# Nanobody variants against a HicA family toxin

A tryptophan on one of the target's helices marks this binding site, which takes in basic helical side chains, neighboring strands and a loop arginine. The target is a type II toxin-antitoxin system HicA family toxin from Nitrososphaerota, or possibly one domain of it. All structures and binding outcomes here are computed, not measured.

Target sequence: MSLRNHNWRDVVKVLSRSGFQITRQKGSHIQLSHNDGRYVTVPRHDPIKEPTLKSILEQAKITKEEFFKQL

Starting nanobody: QLQLVESGGGLVQAGGSMRLSCAASGFSNINEMGWHRQAPGKQRELVAKILIDFPEYDDSVKGRFTISRDNTKNTVYLQMNSLKVEDTAVYYCAAIIYRYGGELTYWGQGTQVTVSS

Folding the sequences together gives this model.
């Protein structure tokens, strides 16, 4: 399973399913926060670059396996 | 109690316009809102949906319909222009809540849109 060629909507969907809530949109980025203090920012561009998706998942503390499970 | 209330449906002549509204109450958080339609003998089909202020449209309505959302009121609107007889259907408001392992979709009761030639 690859972290390439994923849309920002799908990434936001996985984050929302993992308890993140959209807190702000600023320009071309969407900010999401979790009640435990975690936050991530998702660029509103398709497809999400693989290094960017890796960084988002690291900040969200979501494993690659969990990401694909929640798609 | 969770409730979706559609308004604005009715009878309109082909080429005309109509605006649907849907107000959501009792929800603590709604990820997406949207409109689906169901013509007699057909499956309910997506018309348009909106995440934050980012719409998506079925190809059959692109350029004719516009979805918008007032996040402060949890209200979604569908502006329908250049209506065709084939747009005749019951239109349902949808509220979509993402949760672990899936999503929940809540539906309104539906509002009839009838386009006469």
């Amino acid at each position: 399973m690859s972290l390439r060629n994923h849309n920002w909507r799908d990434v936001v969907k996985v984050l929302s399913r993992s308890g993140f809530q959209i807190t702000r949109q600023k320009g071309s980025h969407i900010q999401l926060s979790h009640n435990d203090g975690r936050y991530v920012t998702v660029p509103r561009h398709d497809p999400i670059k693989e290094p960017t998706l890796k960084s988002i998942l690291e900040q969200a503390k979501i494993t690659k396996e969990e990401f694909f499970k929640q798609l | 109690q969770l409730q979706l209330v559609e308004s604005g449906g009715g009878l309109v002549q082909a080429g005309g316009s109509m605006r649907l509204s849907c107000a959501a109450s009792g929800f603590s958080n709604i990820n997406e809102m949207g409109w689906h339609r169901q013509a007699p003998g057909k499956q309910r089909e997506l018309v348009a949906k909106i995440l934050i202020d980012f719409p998506e449209y079925d190809d059959s309505v692109k350029g004719r319909f516009t979805i918008s959302r007032d996040n402060t009121k949890n209200t979604v609107y569908l502006q329908m222009n250049s209506l065709k007889v084939e747009d005749t259907a019951v239109y349902y408001c949808a509220a979509i809540i993402y949760r672990y392992g899936g999503e929940l979709t809540y539906w309104g009761q539906g509002t009839q849109v009838t386009v006469s030639s």

Numbering is sequential along each chain, with no antibody scheme. At the start, the nanobody's CDR1 reaches target R9 and S16, while CDR2 covers target W8 and the strands. CDR3 lies against target K13, S16, R17, E66 and Q70. Each design is made from the best so far, the baseline, and compared with it.

## L51W/Y98E

Binder L51 rests on target W8, and binder Y98 lies across target K13, S16 and R17. With L51W/Y98E, predicted binding goes down. No reliable pose emerges, so the contacts offer no explanation. Tryptophan may crowd target W8, or glutamate may cover the helix poorly despite its complementary charge.

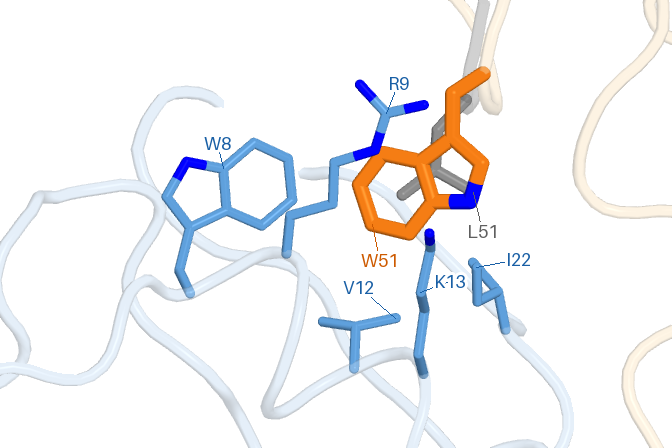
L51W, with the old side chain in gray, the new one in orange, and target W8, R9, V12, K13 and I22 in blue. Here and below, any dashes link polar atoms that lie close in one sampled model; a bond that most other predictions lack is treated as absent in the text.

## N29Y

Binder N29, in CDR1, only grazes target Q21. N29Y is evaluated for its effect on binding, and the prediction is favorable. The tyrosine packs against target Q21 and hydrogen-bonds to the backbone of I22. Its longer side chain probably delivers a hydroxyl to a strand backbone that asparagine cannot reach. N29Y joins the baseline.

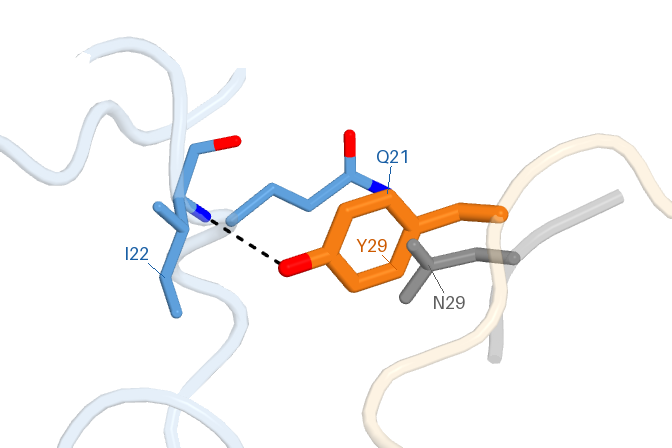
N29Y beside target Q21 and I22.

## N31E/Y100F

Binder N31 hydrogen-bonds to target S16. Binder Y100 packs against target E66 and Q70, hydrogen-bonds to E66, and pairs backbone to backbone with R17. In the calculations, N31E/Y100F is predicted to weaken binding greatly. The pose is uncertain. Removing the tyrosine hydroxyl or adding a charge near target S16 could each be responsible.

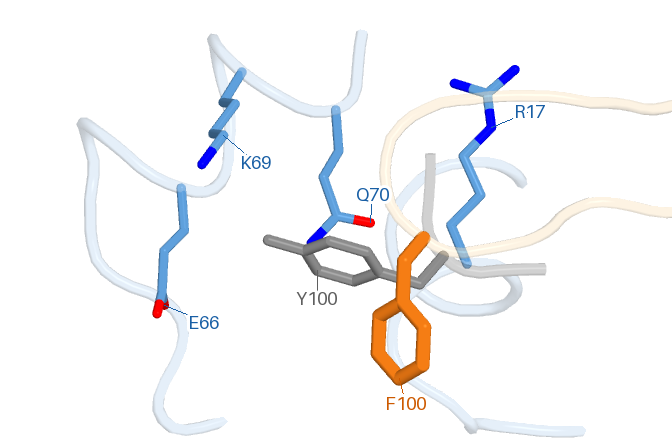
Y100F with target R17, E66, K69 and Q70.

## Y29F

Y29F removes the hydroxyl from binder Y29, which contacts target Q21 and the I22 backbone. Per the model, this probably lowers affinity sharply. Phenylalanine makes no hydrogen bond and only brushes target Q21, while binder N31 loses its bond to target S16. The hydroxyl seems to hold the ring against the strand.

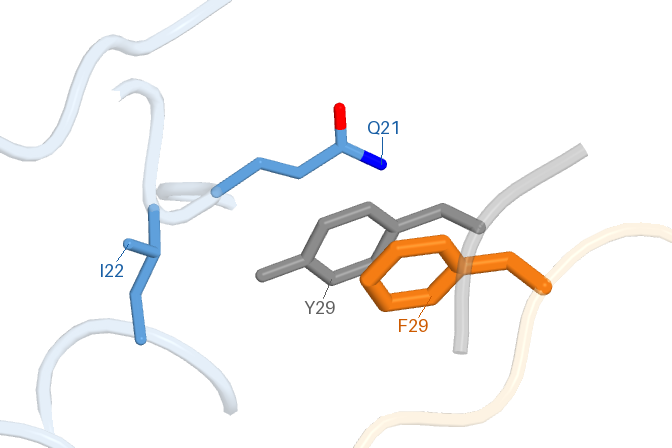
Y29F beside target Q21 and I22.

## F54L/G101S

Binder F54 sits against target W8, Q25 and R44, and the backbone of binder G101 hydrogen-bonds to target Q70. With F54L/G101S in place, the target is predicted to be engaged far less well than by the baseline.

Leucine keeps only target W8, and serine has no stable contact. Binder I52 gains packing on target W8 and binder D53 a salt bridge to target R44, evidently without compensating. Reduced coverage in CDR2 and a disturbed CDR3 backbone are both plausible causes.

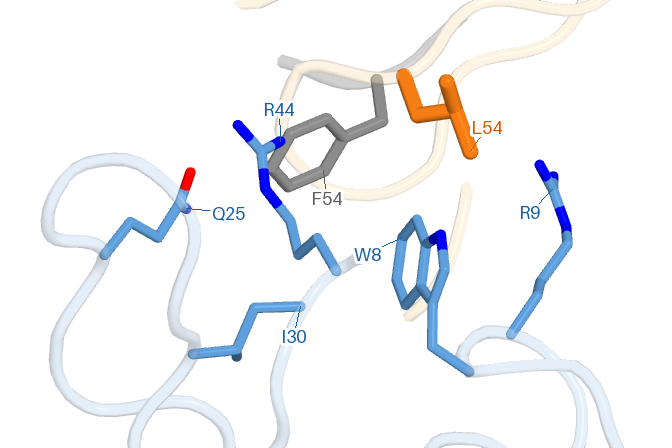
F54L among target W8, R9, Q25, I30 and R44.

## Y29I

Y29I puts a branched aliphatic side chain where binder Y29 meets target Q21 and the I22 backbone. Predicted affinity is much worse. Isoleucine still packs against target Q21, but the bond to I22 is gone, as is binder N31's bond to target S16. Packing alone appears insufficient here.

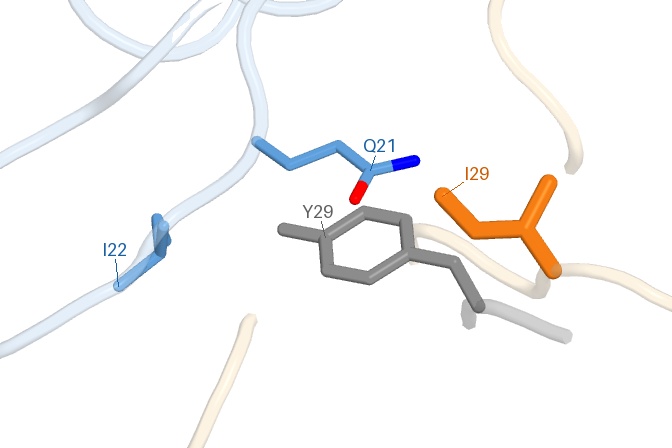
Y29I beside target Q21 and I22.

## I52L

Binder I52 lies on the hydrophobic strand residues I22 and I30 of the target. With I52L, predicted binding shows essentially no shift. Leucine touches the same residues, suggesting that branching matters little at this size. The baseline keeps isoleucine.

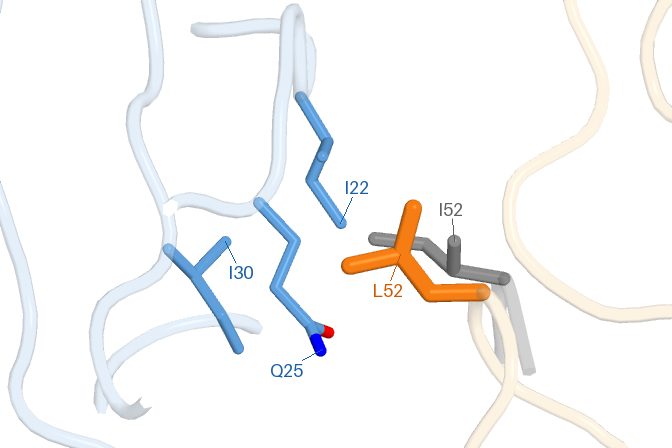
I52L with target I22, Q25 and I30.

## G102Q

Binder G102 hydrogen-bonds through its backbone to target R17. When G102Q is evaluated, the computed verdict on binding is strongly unfavorable. The nanobody cannot be placed with confidence. Glycine allows backbone angles and close approaches that other residues resist, and this loop may depend on that.

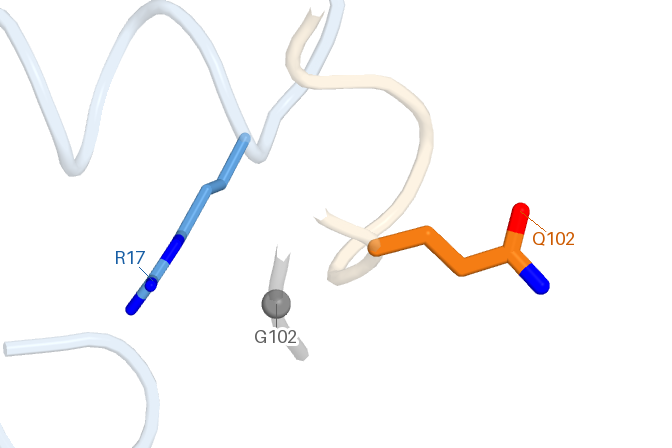
G102Q beside target R17.

## I52F

I52F puts an aromatic ring where binder I52 touches target I22 and I30. The mutation is predicted to strengthen binding. Phenylalanine keeps target I22 and exchanges I30 for T23 and R24, so its flat face probably covers the strand better. Binder N31 loses its hydrogen bond to target S16, which suggests that bond is dispensable. The baseline becomes N29Y/I52F.

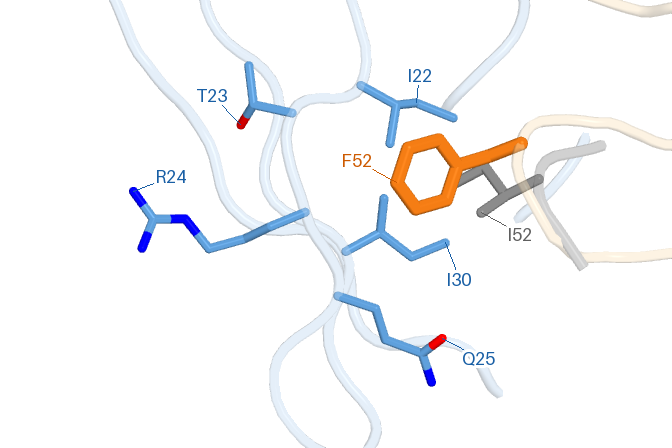
I52F with target I22, T23, R24, Q25 and I30.

## P55N/Y100D

Binder P55 scarcely reaches target R9, whereas binder Y100 engages target R17, E66 and Q70. According to the model, P55N/Y100D probably causes a large drop in affinity. There is no dependable pose to inspect. Aspartate removes the ring and may repel target E66, but losing proline could also loosen CDR2.

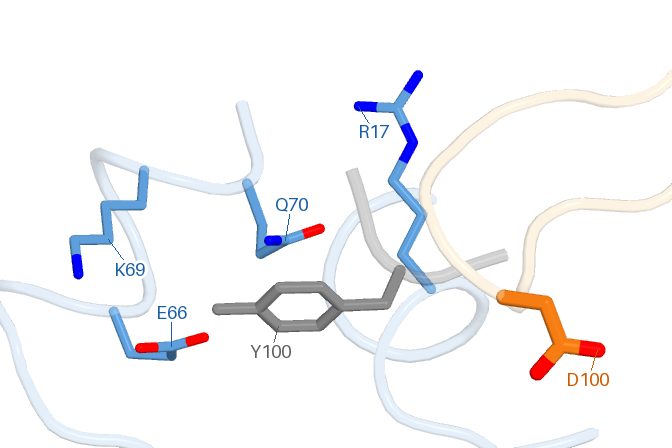
Y100D laid onto the earlier design's pose, with target R17, E66, K69 and Q70.

## Y98F

Binder Y98 spans target K13, S16 and R17. With Y98F in place, modelled engagement is far poorer than the baseline's. The ring keeps target K13 and S16 but leaves R17.

Along CDR3, Y100 loses its packing on target E66, G101 its bond to target Q70, and E103 its salt bridge to target R17, although binder N31 regains target S16. The hydroxyl may help seat the whole loop, even without a hydrogen bond of its own to the target.

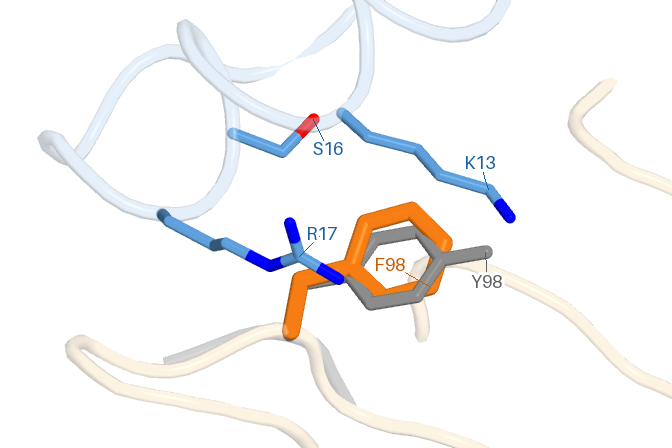
Y98F against target K13, S16 and R17.

## Y29F in the I52F background

Binder Y29 still contacts target Q21 and the I22 backbone when Y29F is made alongside binder F52. Predicted affinity worsens. This time the ring stays on target Q21, but again lacks the hydrogen bond. Binder L51 also loses target W8, and binder G102 its bond to target R17. A loss in both backgrounds points to the hydroxyl.

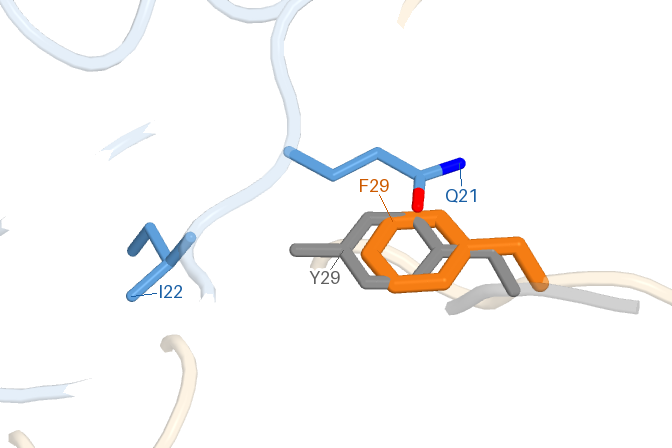
Y29F with target Q21 and I22.

## Y29T/R99W

Y29T/R99W shortens binder Y29, the partner of target Q21 and I22, and replaces binder R99, which skims target R17 and Q70. Predicted binding falls steeply. Threonine hardly reaches target Q21, and tryptophan only grazes target R17.

Binder F52 and E56 lose packing on target T23 and R9 respectively, and binder G102 loses its bond to target R17. Threonine's hydroxyl probably falls short of the strand, though the tryptophan may share the blame.

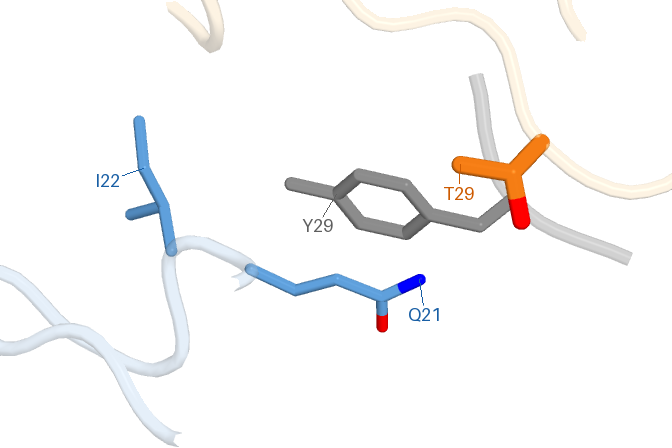
Y29T beside target Q21 and I22.

## F54W/R99V

Binder F54 now contacts target W8, Q25, I30 and R44, while binder R99 makes only glancing contact with target R17 and Q70. F54W/R99V is assessed for binding, and the prediction is favorable.

Tryptophan keeps the phenylalanine's partners, adds target I22 and hydrogen-bonds to Q25. Valine remains peripheral. The larger indole, with its NH donor, is the likelier source of the gain, but neither mutation is tested alone. Both enter the baseline.

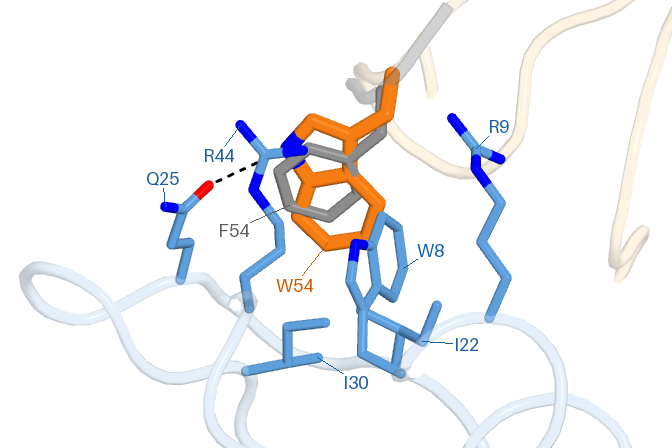
F54W among target W8, R9, I22, Q25, I30 and R44.

## W54Y/V99Y

Binder W54 covers target W8, I22, Q25, I30 and R44, and binder V99 brushes target R17 and Q70. The calculations predict that W54Y/V99Y weakens binding. Binder Y54 still hydrogen-bonds to target Q25 and adds a backbone bond to R9, but loses I22. Binder Y99 just skims target R17. Hydrophobic coverage may matter more than added polar contact at position 54, although a cost from V99Y cannot be excluded.

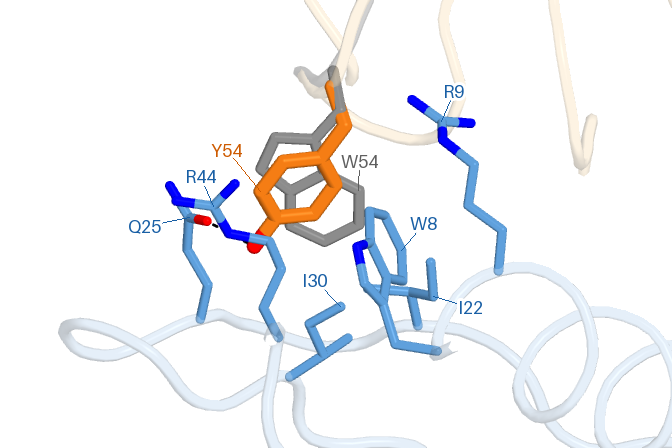
W54Y among target W8, R9, I22, Q25, I30 and R44.

## G102E

G102E adds an acidic side chain where the backbone of binder G102 bonds to target R17. Per the model, it probably lowers affinity a great deal. The backbone bond survives, but binder E103 trades its salt bridge with target R17 for one with K13. Binder N31 and E32 regain target S16 and R9 respectively. Since glutamine also fares badly, the likely problem is giving up glycine, whatever the charge.

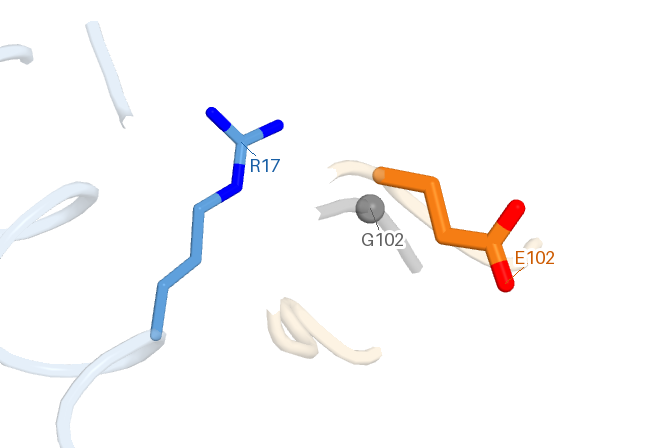
G102E beside target R17.

## Y98D

Y98D places a carboxylate where binder Y98 covers target K13, S16 and R17. With it, the target is expected to be held less well than by the baseline. Aspartate touches the same residues and forms a salt bridge with target K13. Binder E103 switches from target R17 to K13, and binder N31 regains target S16. As with Y98F, replacing tyrosine seems to unsettle CDR3 around target R17, and charge pairing does not make up for it.

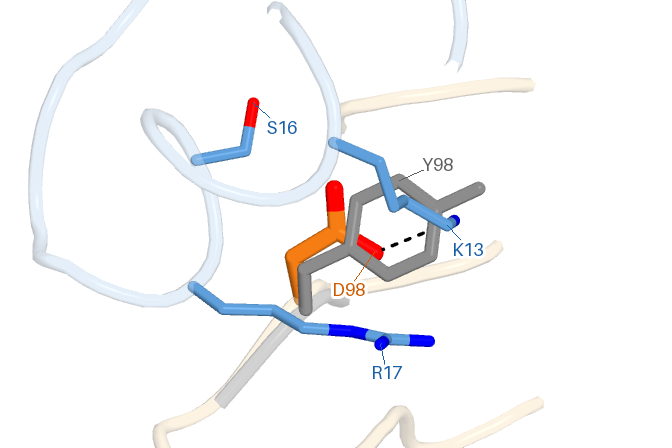
Y98D against target K13, S16 and R17.

## L51P/E103P

Binder L51 rests on target W8 and I22, and binder E103 forms a salt bridge with target R17. For L51P/E103P, predicted affinity is much worse. No trustworthy pose results. Proline could distort either backbone segment, and the pair also removes a hydrophobic side chain and a charge, so the causes cannot be separated.

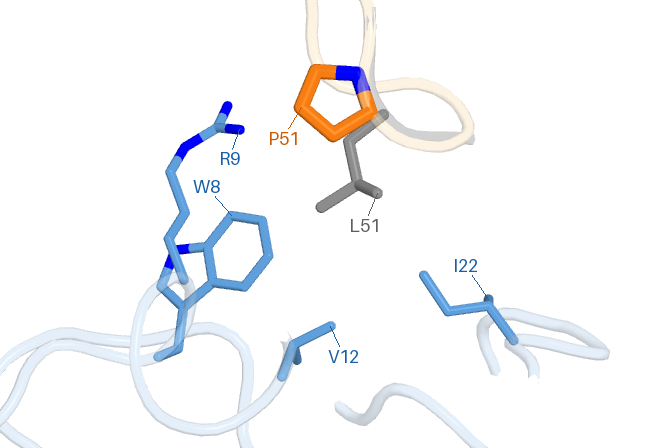
L51P laid onto the earlier design's pose, with target W8, R9, V12 and I22.

## Y100N

Binder Y100 packs against target E66 and Q70 and hydrogen-bonds to E66. With Y100N, predicted binding moves downward. Asparagine hydrogen-bonds to target Q70 instead and loses the packing, while binder N31 recovers target S16. A small amide apparently cannot replace a ring lying along this helix.

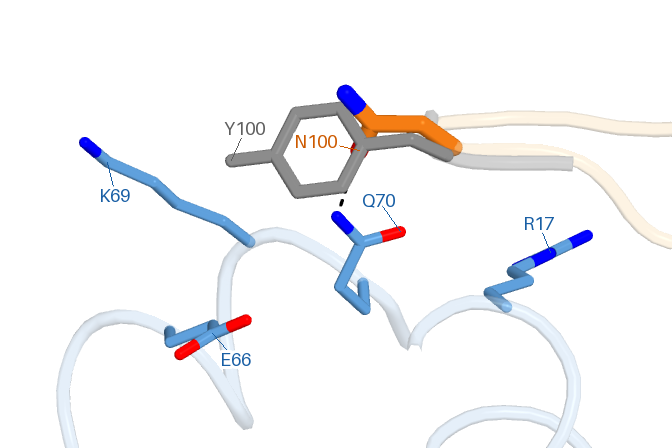
Y100N with target R17, E66, K69 and Q70.

## N29Y/I52F/F54W/R99V

The best design overall carries N29Y/I52F/F54W/R99V. It is predicted to bind far better than the start, and its interface is modelled with confidence.

Final nanobody: QLQLVESGGGLVQAGGSMRLSCAASGFSYINEMGWHRQAPGKQRELVAKILFDWPEYDDSVKGRFTISRDNTKNTVYLQMNSLKVEDTAVYYCAAIIYVYGGELTYWGQGTQVTVSS

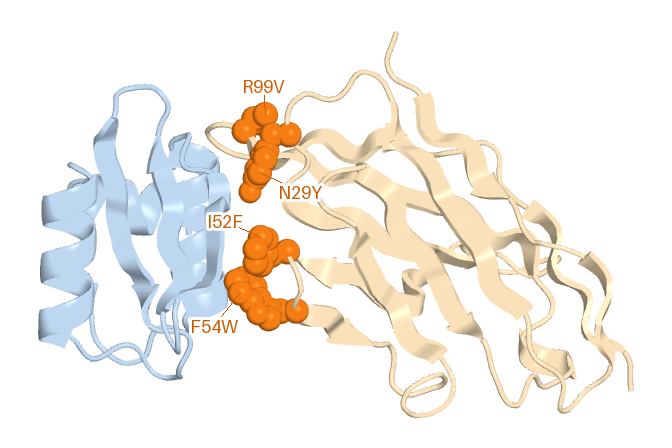
The whole final complex, with the target in pale blue, the binder in pale orange, and side chains that differ from the start as orange spheres.

## What this target wants from a binder

Over the target's strands and W8, the predictions favor aromatic side chains. Binder position 29 does best with tyrosine, which can reach the backbone of target I22, and position 52 with phenylalanine along target I22 to R24. Tryptophan at binder position 54 combines broad packing with a hydrogen bond to target Q25, though its advantage is seen only together with the peripheral V99. Nearby, binder L51 covers target W8 and I22, and binder E56 pairs with target R9.

Along the helices, the predictions favor keeping the CDR3 contacts intact. That means tyrosine at 98 across target K13, S16 and R17, and tyrosine at 100 on target E66 and Q70. Binder G101 and G102 offer their backbones to target Q70 and R17, and acidic binder E103 pairs with target R17. The evidence is firmest for positions 98, 100 and 102, which are mutated singly.

The predictions argue against removing the hydroxyl at binder position 29 or 98, shrinking the interface aromatics, or adding a side chain at 102. They also caution against adding acids simply because the target's helix is basic: new salt bridges can accompany weaker predicted binding when existing contacts are displaced.